# Nanobody variants against a DUF4332 domain-containing protein

The target is a DUF4332 domain-containing protein from Cyanobacteriota.

Target sequence: MQGKSWPINKLPRLDETTRSRLESLGIQTTEDLLKKGQTAAGKSAIAHHLQQKPQQINKWLIMADLARVESVGCDYCGLLLHGGIASIEQLSQMHPQKLHRQILKLQVSLFKRKDYCPPVETVQKWIQEAKQLIINN

Starting nanobody, numbered sequentially along the chain: EVQLVESGGGQVETGGSLRLSCQASGSTSSIYAMAWFRQRPGKEREFVATIIIDLGTTTYGSSVKGRFTISRDNAKSTVYLQMNSLKPEDTAVYYCYARGGITPSWGQGTQVTVSS

Computed backbone of the complex, before any changes:
């Protein structure tokens, strides 16, 4: 699998009970989650085991996929999801300055702090790395 | 496995409107996002619009924002692209896209031709 893999506990809103249950399924990393969750049957098994709605599994899968872009990682995958970014293909085609403005507005509404918004250079890096990941696949 | 079939393409004059449809079949419960991409003559495939199924969140490419609207019919596993105020630059093959895992699914495309 191309791209970065992270410890599963780094995903946003993934509590200790959920981590423990994922580990019992052999899911310790974001790569493990993506592999086991890539089919409808796999997702259903995960959702059933976690006692979670399929919708929550989908959110974690989107975030795990975006986190394959190293500069996005687990720090920014949730922010991108809330901004309507659902795939590395989409991310790779975004305009850097426009995405940066979108992220700034979202950071203010979610965290009420402008100073936590990444600079446009970081957003440019997200897009460049996403393009490279698509090419190398 | 998911199969995607686009429809609704055709020829229309500048300023006109078209509505594209994409019907998903197969393991559609696995899909968490659907999108439209397009390929203009001599250009690379480019992003047009995305909808995240569970959130309802939509995002648009800068060249189409304000003119195009993506929407979904949950009951029919269908996504739509309403294209208004069409320009010759919108002439392209439009592809439906679905994501439910690492490997995306692509439709075969539908031609949209905007004449001056």

All structures here are computed, and every effect on binding is a prediction rather than a measurement.

## Thr50Leu/Gly100Gln

Thr50Leu/Gly100Gln is predicted to improve binding over the starting nanobody. In CDR2, Leu50 gives up threonine's hydrogen bond to target Gln90 but lies against both Gln90 and Ala86, plausibly a useful nonpolar contact. In CDR3, Gln100 only grazes target Gln38, and glycine's backbone hydrogen bond to target Lys43 is lost, although binder Ser29 gains one. Neither replacement can be credited alone, and the pair becomes the working design.

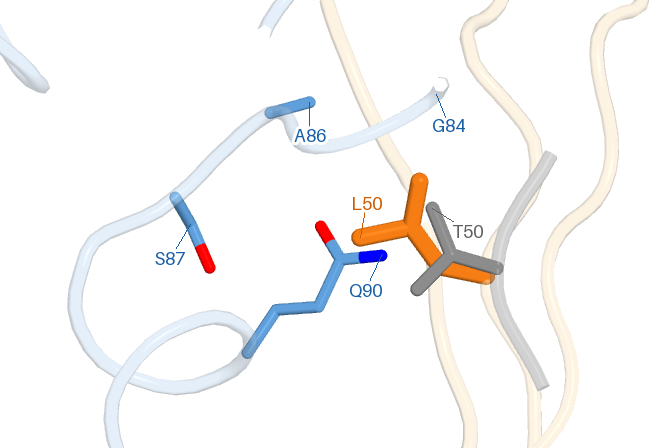
Thr50Leu near target Gly84, Ala86, Ser87 and Gln90, with the old side chain gray, the new one orange and target residues blue. In every panel, a dashed line is a polar contact in that particular model; the text goes by what most predictions agree on, which may be fewer bonds.

## Ala33Val

The Ala33Val variant is a better predicted binder than the working design. Alanine at this CDR1 position scarcely reaches target Ala86, whereas valine meets target Ile62, as binder Ile52 now does too. A modest increase in nonpolar bulk may help cover this hydrophobic helix residue. Binder Ser30 also gains a hydrogen bond to the backbone of target Gln38. Val33 is carried forward.

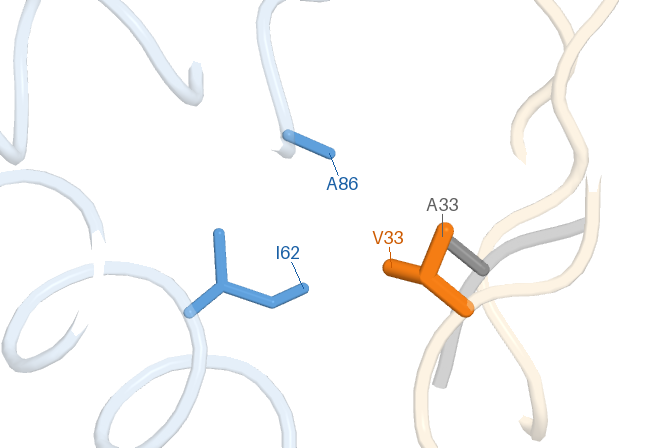
Ala33Val beside target Ile62 and Ala86.

## Ser30Asp

Versus the working design, Ser30Asp is predicted to be much the weaker binder. In CDR1, Asp30 keeps the contact with target Thr39 and forms hydrogen bonds with Ala40 and Lys43, but loses serine's bond to the Gln38 backbone. A carboxylate cannot donate a hydrogen bond as a hydroxyl can, which may matter here. Binder Val33 also leaves target Ile62. Ser30 stays.

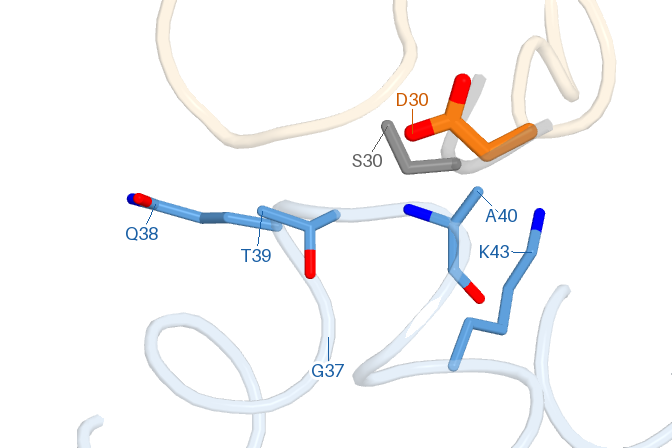
Ser30Asp with target Gly37, Gln38, Thr39, Ala40 and Lys43.

## Ile52Pro/Arg99Lys

Ile52Pro/Arg99Lys reduces predicted affinity for the target. Ile52 in CDR2 rests against target Ile62 and Ala86, while proline makes no lasting contact. In CDR3, Lys99 preserves arginine's salt bridges to target Asp65 and Glu89, though it fits less closely against Asp65. With the charge retained, lost nonpolar contact is a plausible cause, but the replacements are not separated. Neither is kept.

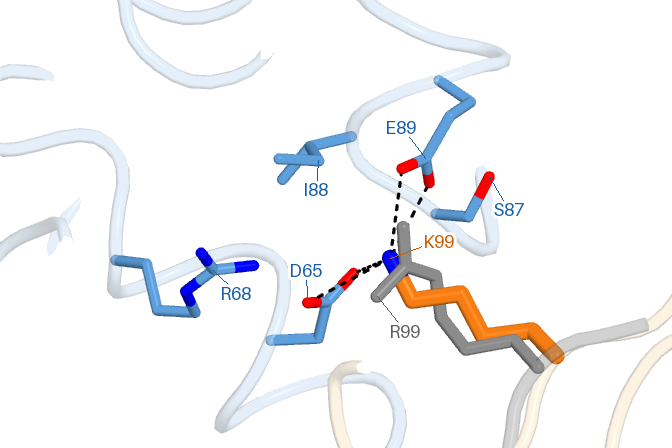
Arg99Lys among target Asp65, Arg68, Ser87, Ile88 and Glu89.

## Tyr32Phe/Ile52Ser/Gly101Phe

With Tyr32Phe/Ile52Ser/Gly101Phe, predicted binding goes down sharply. Tyr32 in CDR1 lies across target Asn58, Leu61 and Ile62, whereas Phe32 makes only glancing contacts. Small, polar Ser52 loses target Ile62 and Ala86. Phe101 in CDR3 reaches target Leu34 and Gln38, but the binder shifts its pose, perhaps because its hold around Ile62 has loosened. The working design is unchanged.

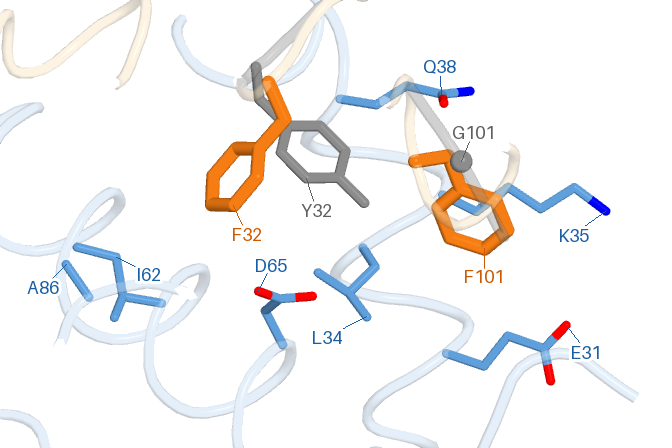
Tyr32Phe and Gly101Phe near target Glu31, Leu34, Lys35, Gln38, Ile62, Asp65 and Ala86, with the old binder laid onto the new pose.

## Leu50Phe

Leu50Phe is expected to weaken binding greatly. Leucine in the working design contacts target Ala86, and phenylalanine extends this to Gly84 and Gln90, so the contacts alone do not explain the decline. A large, rigid ring may fit poorly against this target loop. Leu50 is retained.

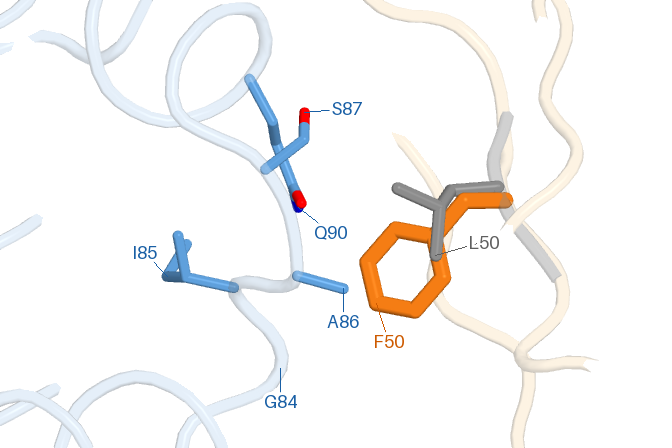
Leu50Phe beside target Gly84, Ile85, Ala86, Ser87 and Gln90.

## Leu50Phe/Arg99Met/Ile102Val

Leu50Phe/Arg99Met/Ile102Val is predicted to impair binding severely. Phe50 again spreads over the target loop around Ala86. Uncharged Met99 cannot form arginine's salt bridges to target Asp65 and Glu89, while Val102 in CDR3 keeps isoleucine's contacts with target Met1, Leu34 and Arg68. Because Phe50 alone causes a large decline, the cost of the lost charge remains uncertain. All three are set aside.

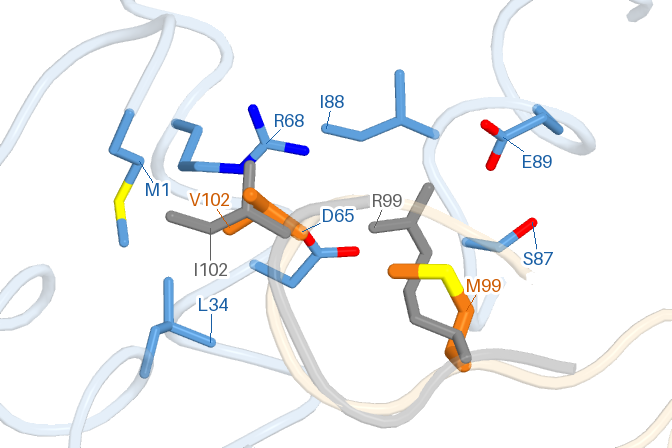
Ile102Val and Arg99Met with target Met1, Leu34, Asp65, Arg68, Ser87, Ile88 and Glu89.

## Tyr32Phe/Val33Lys

The Tyr32Phe/Val33Lys variant is a far worse predicted binder than the working design. No reliable binding arrangement emerges, so its contacts cannot be interpreted. Both original residues touch target Ile62, and a long, charged lysine may be ill suited to that nonpolar surface, though the missing tyrosine hydroxyl could also contribute. Neither replacement is adopted.

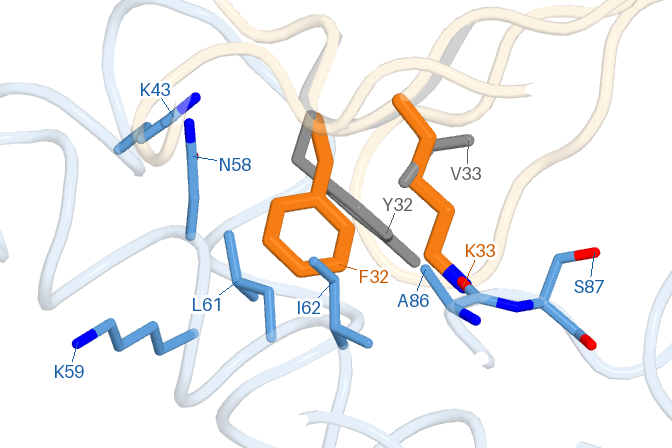
Tyr32Phe and Val33Lys near target Lys43, Asn58, Lys59, Leu61, Ile62, Ala86 and Ser87, with the variant laid onto the earlier design's pose.

## Tyr32Phe/Val33Phe

Versus the working design, Tyr32Phe/Val33Phe is predicted to bind far more weakly. Phe32 keeps target Leu61 and Ile62 but loses Asn58, and Phe33 lies against target Ala86 and Ser87 instead of Ile62. In CDR2, Ile52 also leaves Ile62, and Ile53 loses its backbone hydrogen bond to target Asn58. Extra bulk at position 33 may unsettle these neighbors, although its effect is not isolated. Tyr32 and Val33 remain.

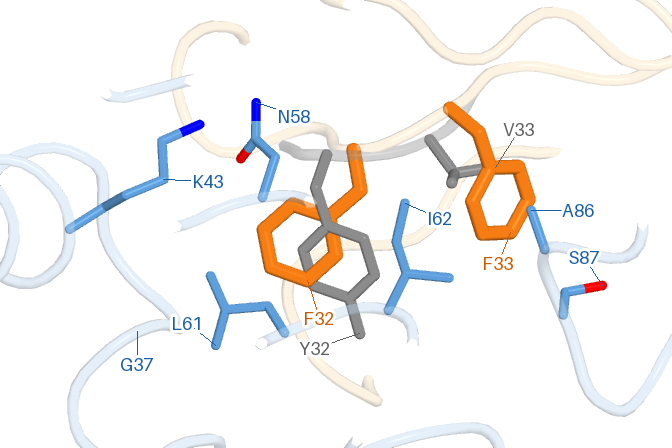
Tyr32Phe and Val33Phe with target Gly37, Lys43, Asn58, Leu61, Ile62, Ala86 and Ser87.

## Ile31Trp/Thr59Ile/Gly101Arg

Ile31Trp/Thr59Ile/Gly101Arg lowers predicted affinity. Trp31 in CDR1 forms a backbone hydrogen bond to target Lys43, which isoleucine only brushes. Ile59 in CDR2 meets target Gly84 as threonine does, and Arg101 makes fuller contact with target Gln38 than glycine. These contacts offer no clear reason for the decline, and the variant is dropped.

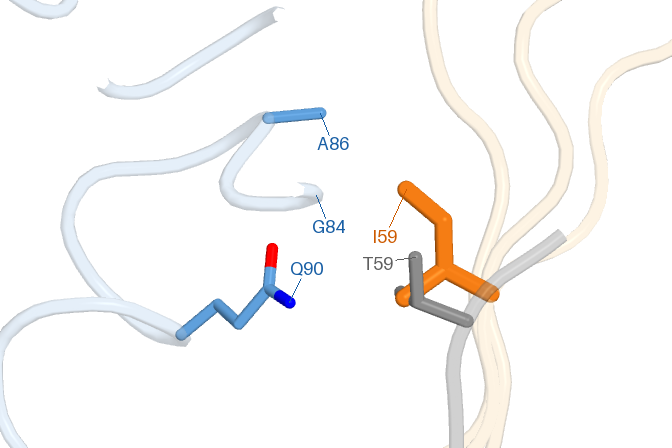
Thr59Ile near target Gly84, Ala86 and Gln90.

## Tyr32Asn/Ile102Phe

With Tyr32Asn/Ile102Phe, predicted binding falls steeply. Asn32 holds none of tyrosine's contacts with target Asn58, Leu61 and Ile62. Phe102 keeps isoleucine's partners and adds target Lys35, but the pose moves, taking binder Val33 from target Ile62 to Glu89. Loss of the aromatic ring at position 32 may remove an anchor, though the bulkier residue 102 could share responsibility. Neither is carried forward.

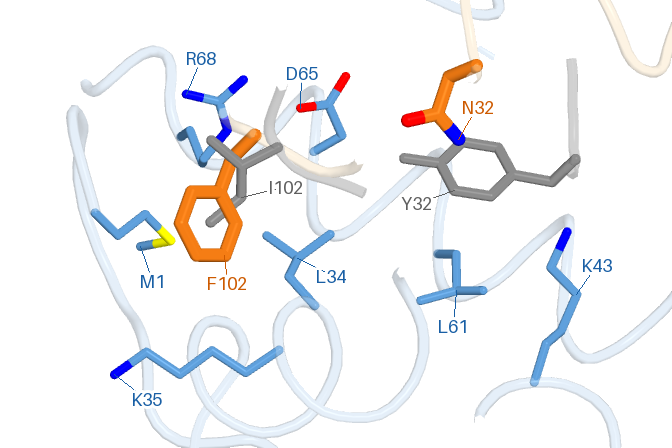
Ile102Phe and Tyr32Asn with target Met1, Leu34, Lys35, Lys43, Leu61, Asp65 and Arg68.

## Ile52Phe/Ile102Arg

Ile52Phe/Ile102Arg is expected to weaken binding. Phe52 keeps target Ile62 and Ala86 and adds Leu81 and Gly84. Arg102 gains a salt bridge to target Glu31, but leaves Met1 and brings a positive charge close to Arg68. Elsewhere, binder Ser30 loses its bond to the target Gln38 backbone, and Val33 leaves Ile62. These losses and the charge repulsion may outweigh the gains. The working design stands.

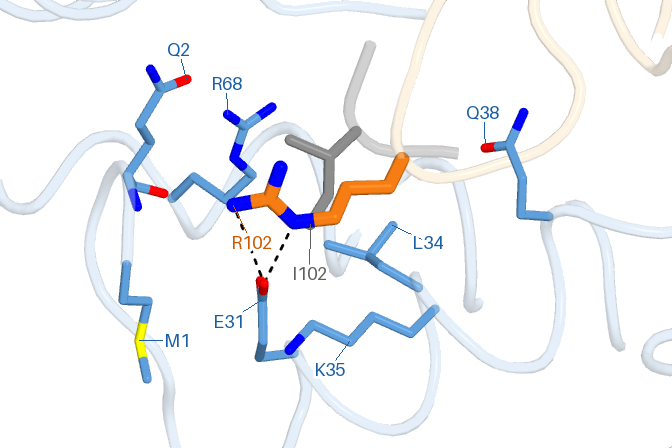
Ile102Arg among target Met1, Gln2, Glu31, Leu34, Lys35, Gln38 and Arg68.

## Ser30Ile/Ile52Val/Asp54Asn

Ser30Ile/Ile52Val/Asp54Asn is predicted to impair binding markedly. Ile30 lacks serine's hydroxyl and bonds to target Gln38 through its backbone, while the shorter Val52 no longer reaches target Ile62. In CDR2, Asn54 loses aspartate's hydrogen bond to target Asn58 and its contacts with Pro54 and Gln55. The pose shifts, and binder Tyr32 leaves target Asn58 and Leu61, suggesting a broadly weakened grip on that helix. None of the three is kept.

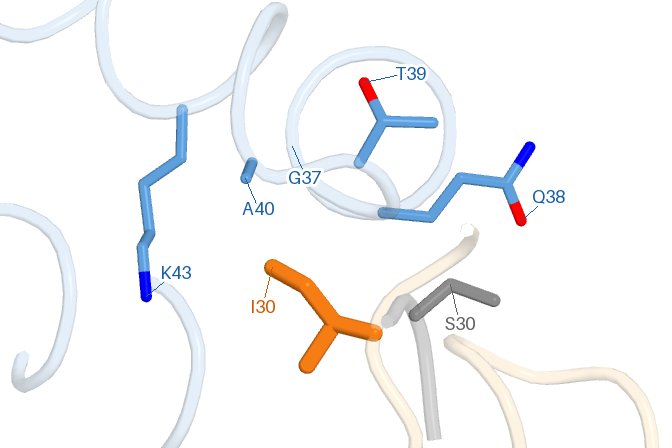
Ser30Ile near target Gly37, Gln38, Thr39, Ala40 and Lys43, with the old binder laid onto the new pose.

## Leu50Ile/Ile52Leu

The Leu50Ile/Ile52Leu variant is a much poorer predicted binder than the working design. Ile50 keeps target Ala86 and adds Gln90, and Leu52 retains target Ile62 and Ala86. However, binder Ile53 loses its backbone hydrogen bond to target Asn58, and binder Asp54 leaves target Pro54. Since only side-chain branching changes, CDR2 may depend on precise shape as well as hydrophobicity. Both replacements are discarded.

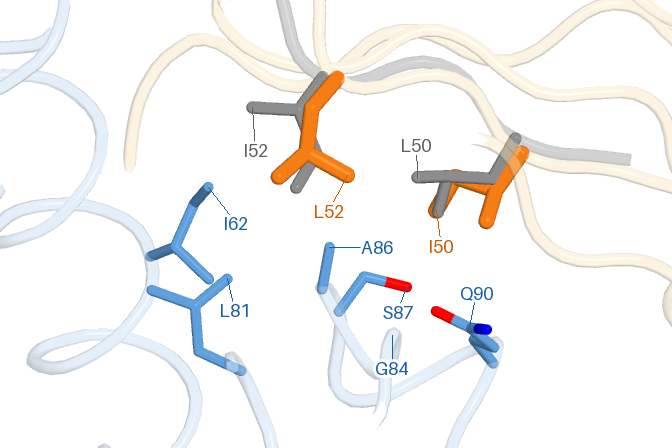
Ile52Leu and Leu50Ile with target Ile62, Leu81, Gly84, Ala86, Ser87 and Gln90.

## Thr59Gln/Tyr97Asn/Ile102Ala

Versus the working design, Thr59Gln/Tyr97Asn/Ile102Ala is predicted to be the stronger binder. Gln59 maintains the contact with target Gly84. In CDR3, Asn97 gives up tyrosine's hydrogen bonds to target Ser87 and Glu89, and Ala102 keeps target Met1 and Arg68 but loses Leu34. Binder Arg99 now lies against Ser87 and Glu89 while retaining both salt bridges, so smaller neighbors may let it settle more favorably. The individual contributions are unresolved, and all three are carried forward.

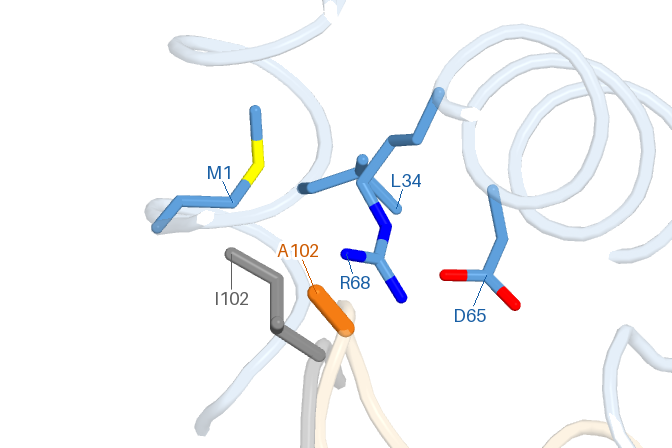
Ile102Ala beside target Met1, Leu34, Asp65 and Arg68.

## Resulting design

The best design overall carries Ala33Val/Thr50Leu/Thr59Gln/Tyr97Asn/Gly100Gln/Ile102Ala. It is predicted to bind far better than the starting nanobody, and its interface is modeled with confidence.

Final sequence: EVQLVESGGGQVETGGSLRLSCQASGSTSSIYVMAWFRQRPGKEREFVALIIIDLGTTQYGSSVKGRFTISRDNAKSTVYLQMNSLKPEDTAVYYCNARQGATPSWGQGTQVTVSS

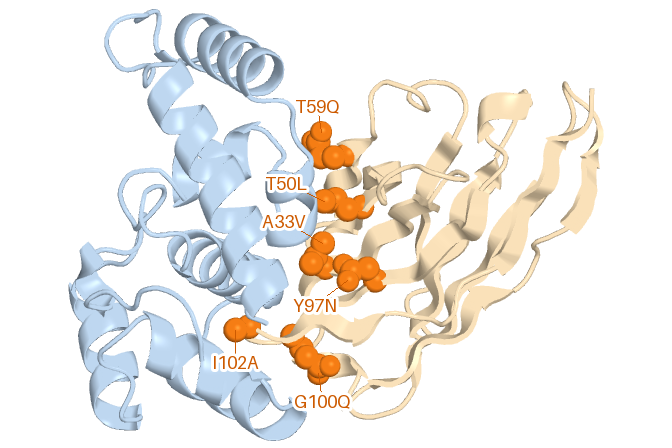
The whole final complex, with the target pale blue, the binder pale orange and side chains that differ from the start as orange spheres.

## What the predictions favor

The predictions favor closely fitted nonpolar side chains around target Ile62 and Ala86: valine at binder position 33, leucine at 50 and isoleucine at 52, with Tyr32 covering target Asn58, Leu61 and Ile62. Every variant that changes Tyr32 or Ile52 fares worse, though always alongside other replacements.

Polar contacts surround this patch. Binder Ser30 offers a small hydroxyl to the target Gln38 backbone, Ile53 and Asp54 hydrogen-bond to target Asn58, and Arg99 supplies a positive charge between target Asp65 and Glu89. Framework residues Phe37, Phe47 and Trp106, none of them varied, cover the target helix around Glu89 and Gln90. Smaller residues at binder positions 97 and 102 are favored in combination with Gln59.

The clearest replacements to avoid are aspartate at binder position 30 and phenylalanine at 50. Evidence from combined replacements also argues against lysine or phenylalanine at 33 and large side chains at 101 or 102. Additional contacts do not by themselves improve predicted binding, and the favored designs preserve the pose and the CDR1 and CDR2 hold on the target helix bearing Asn58 and Ile62.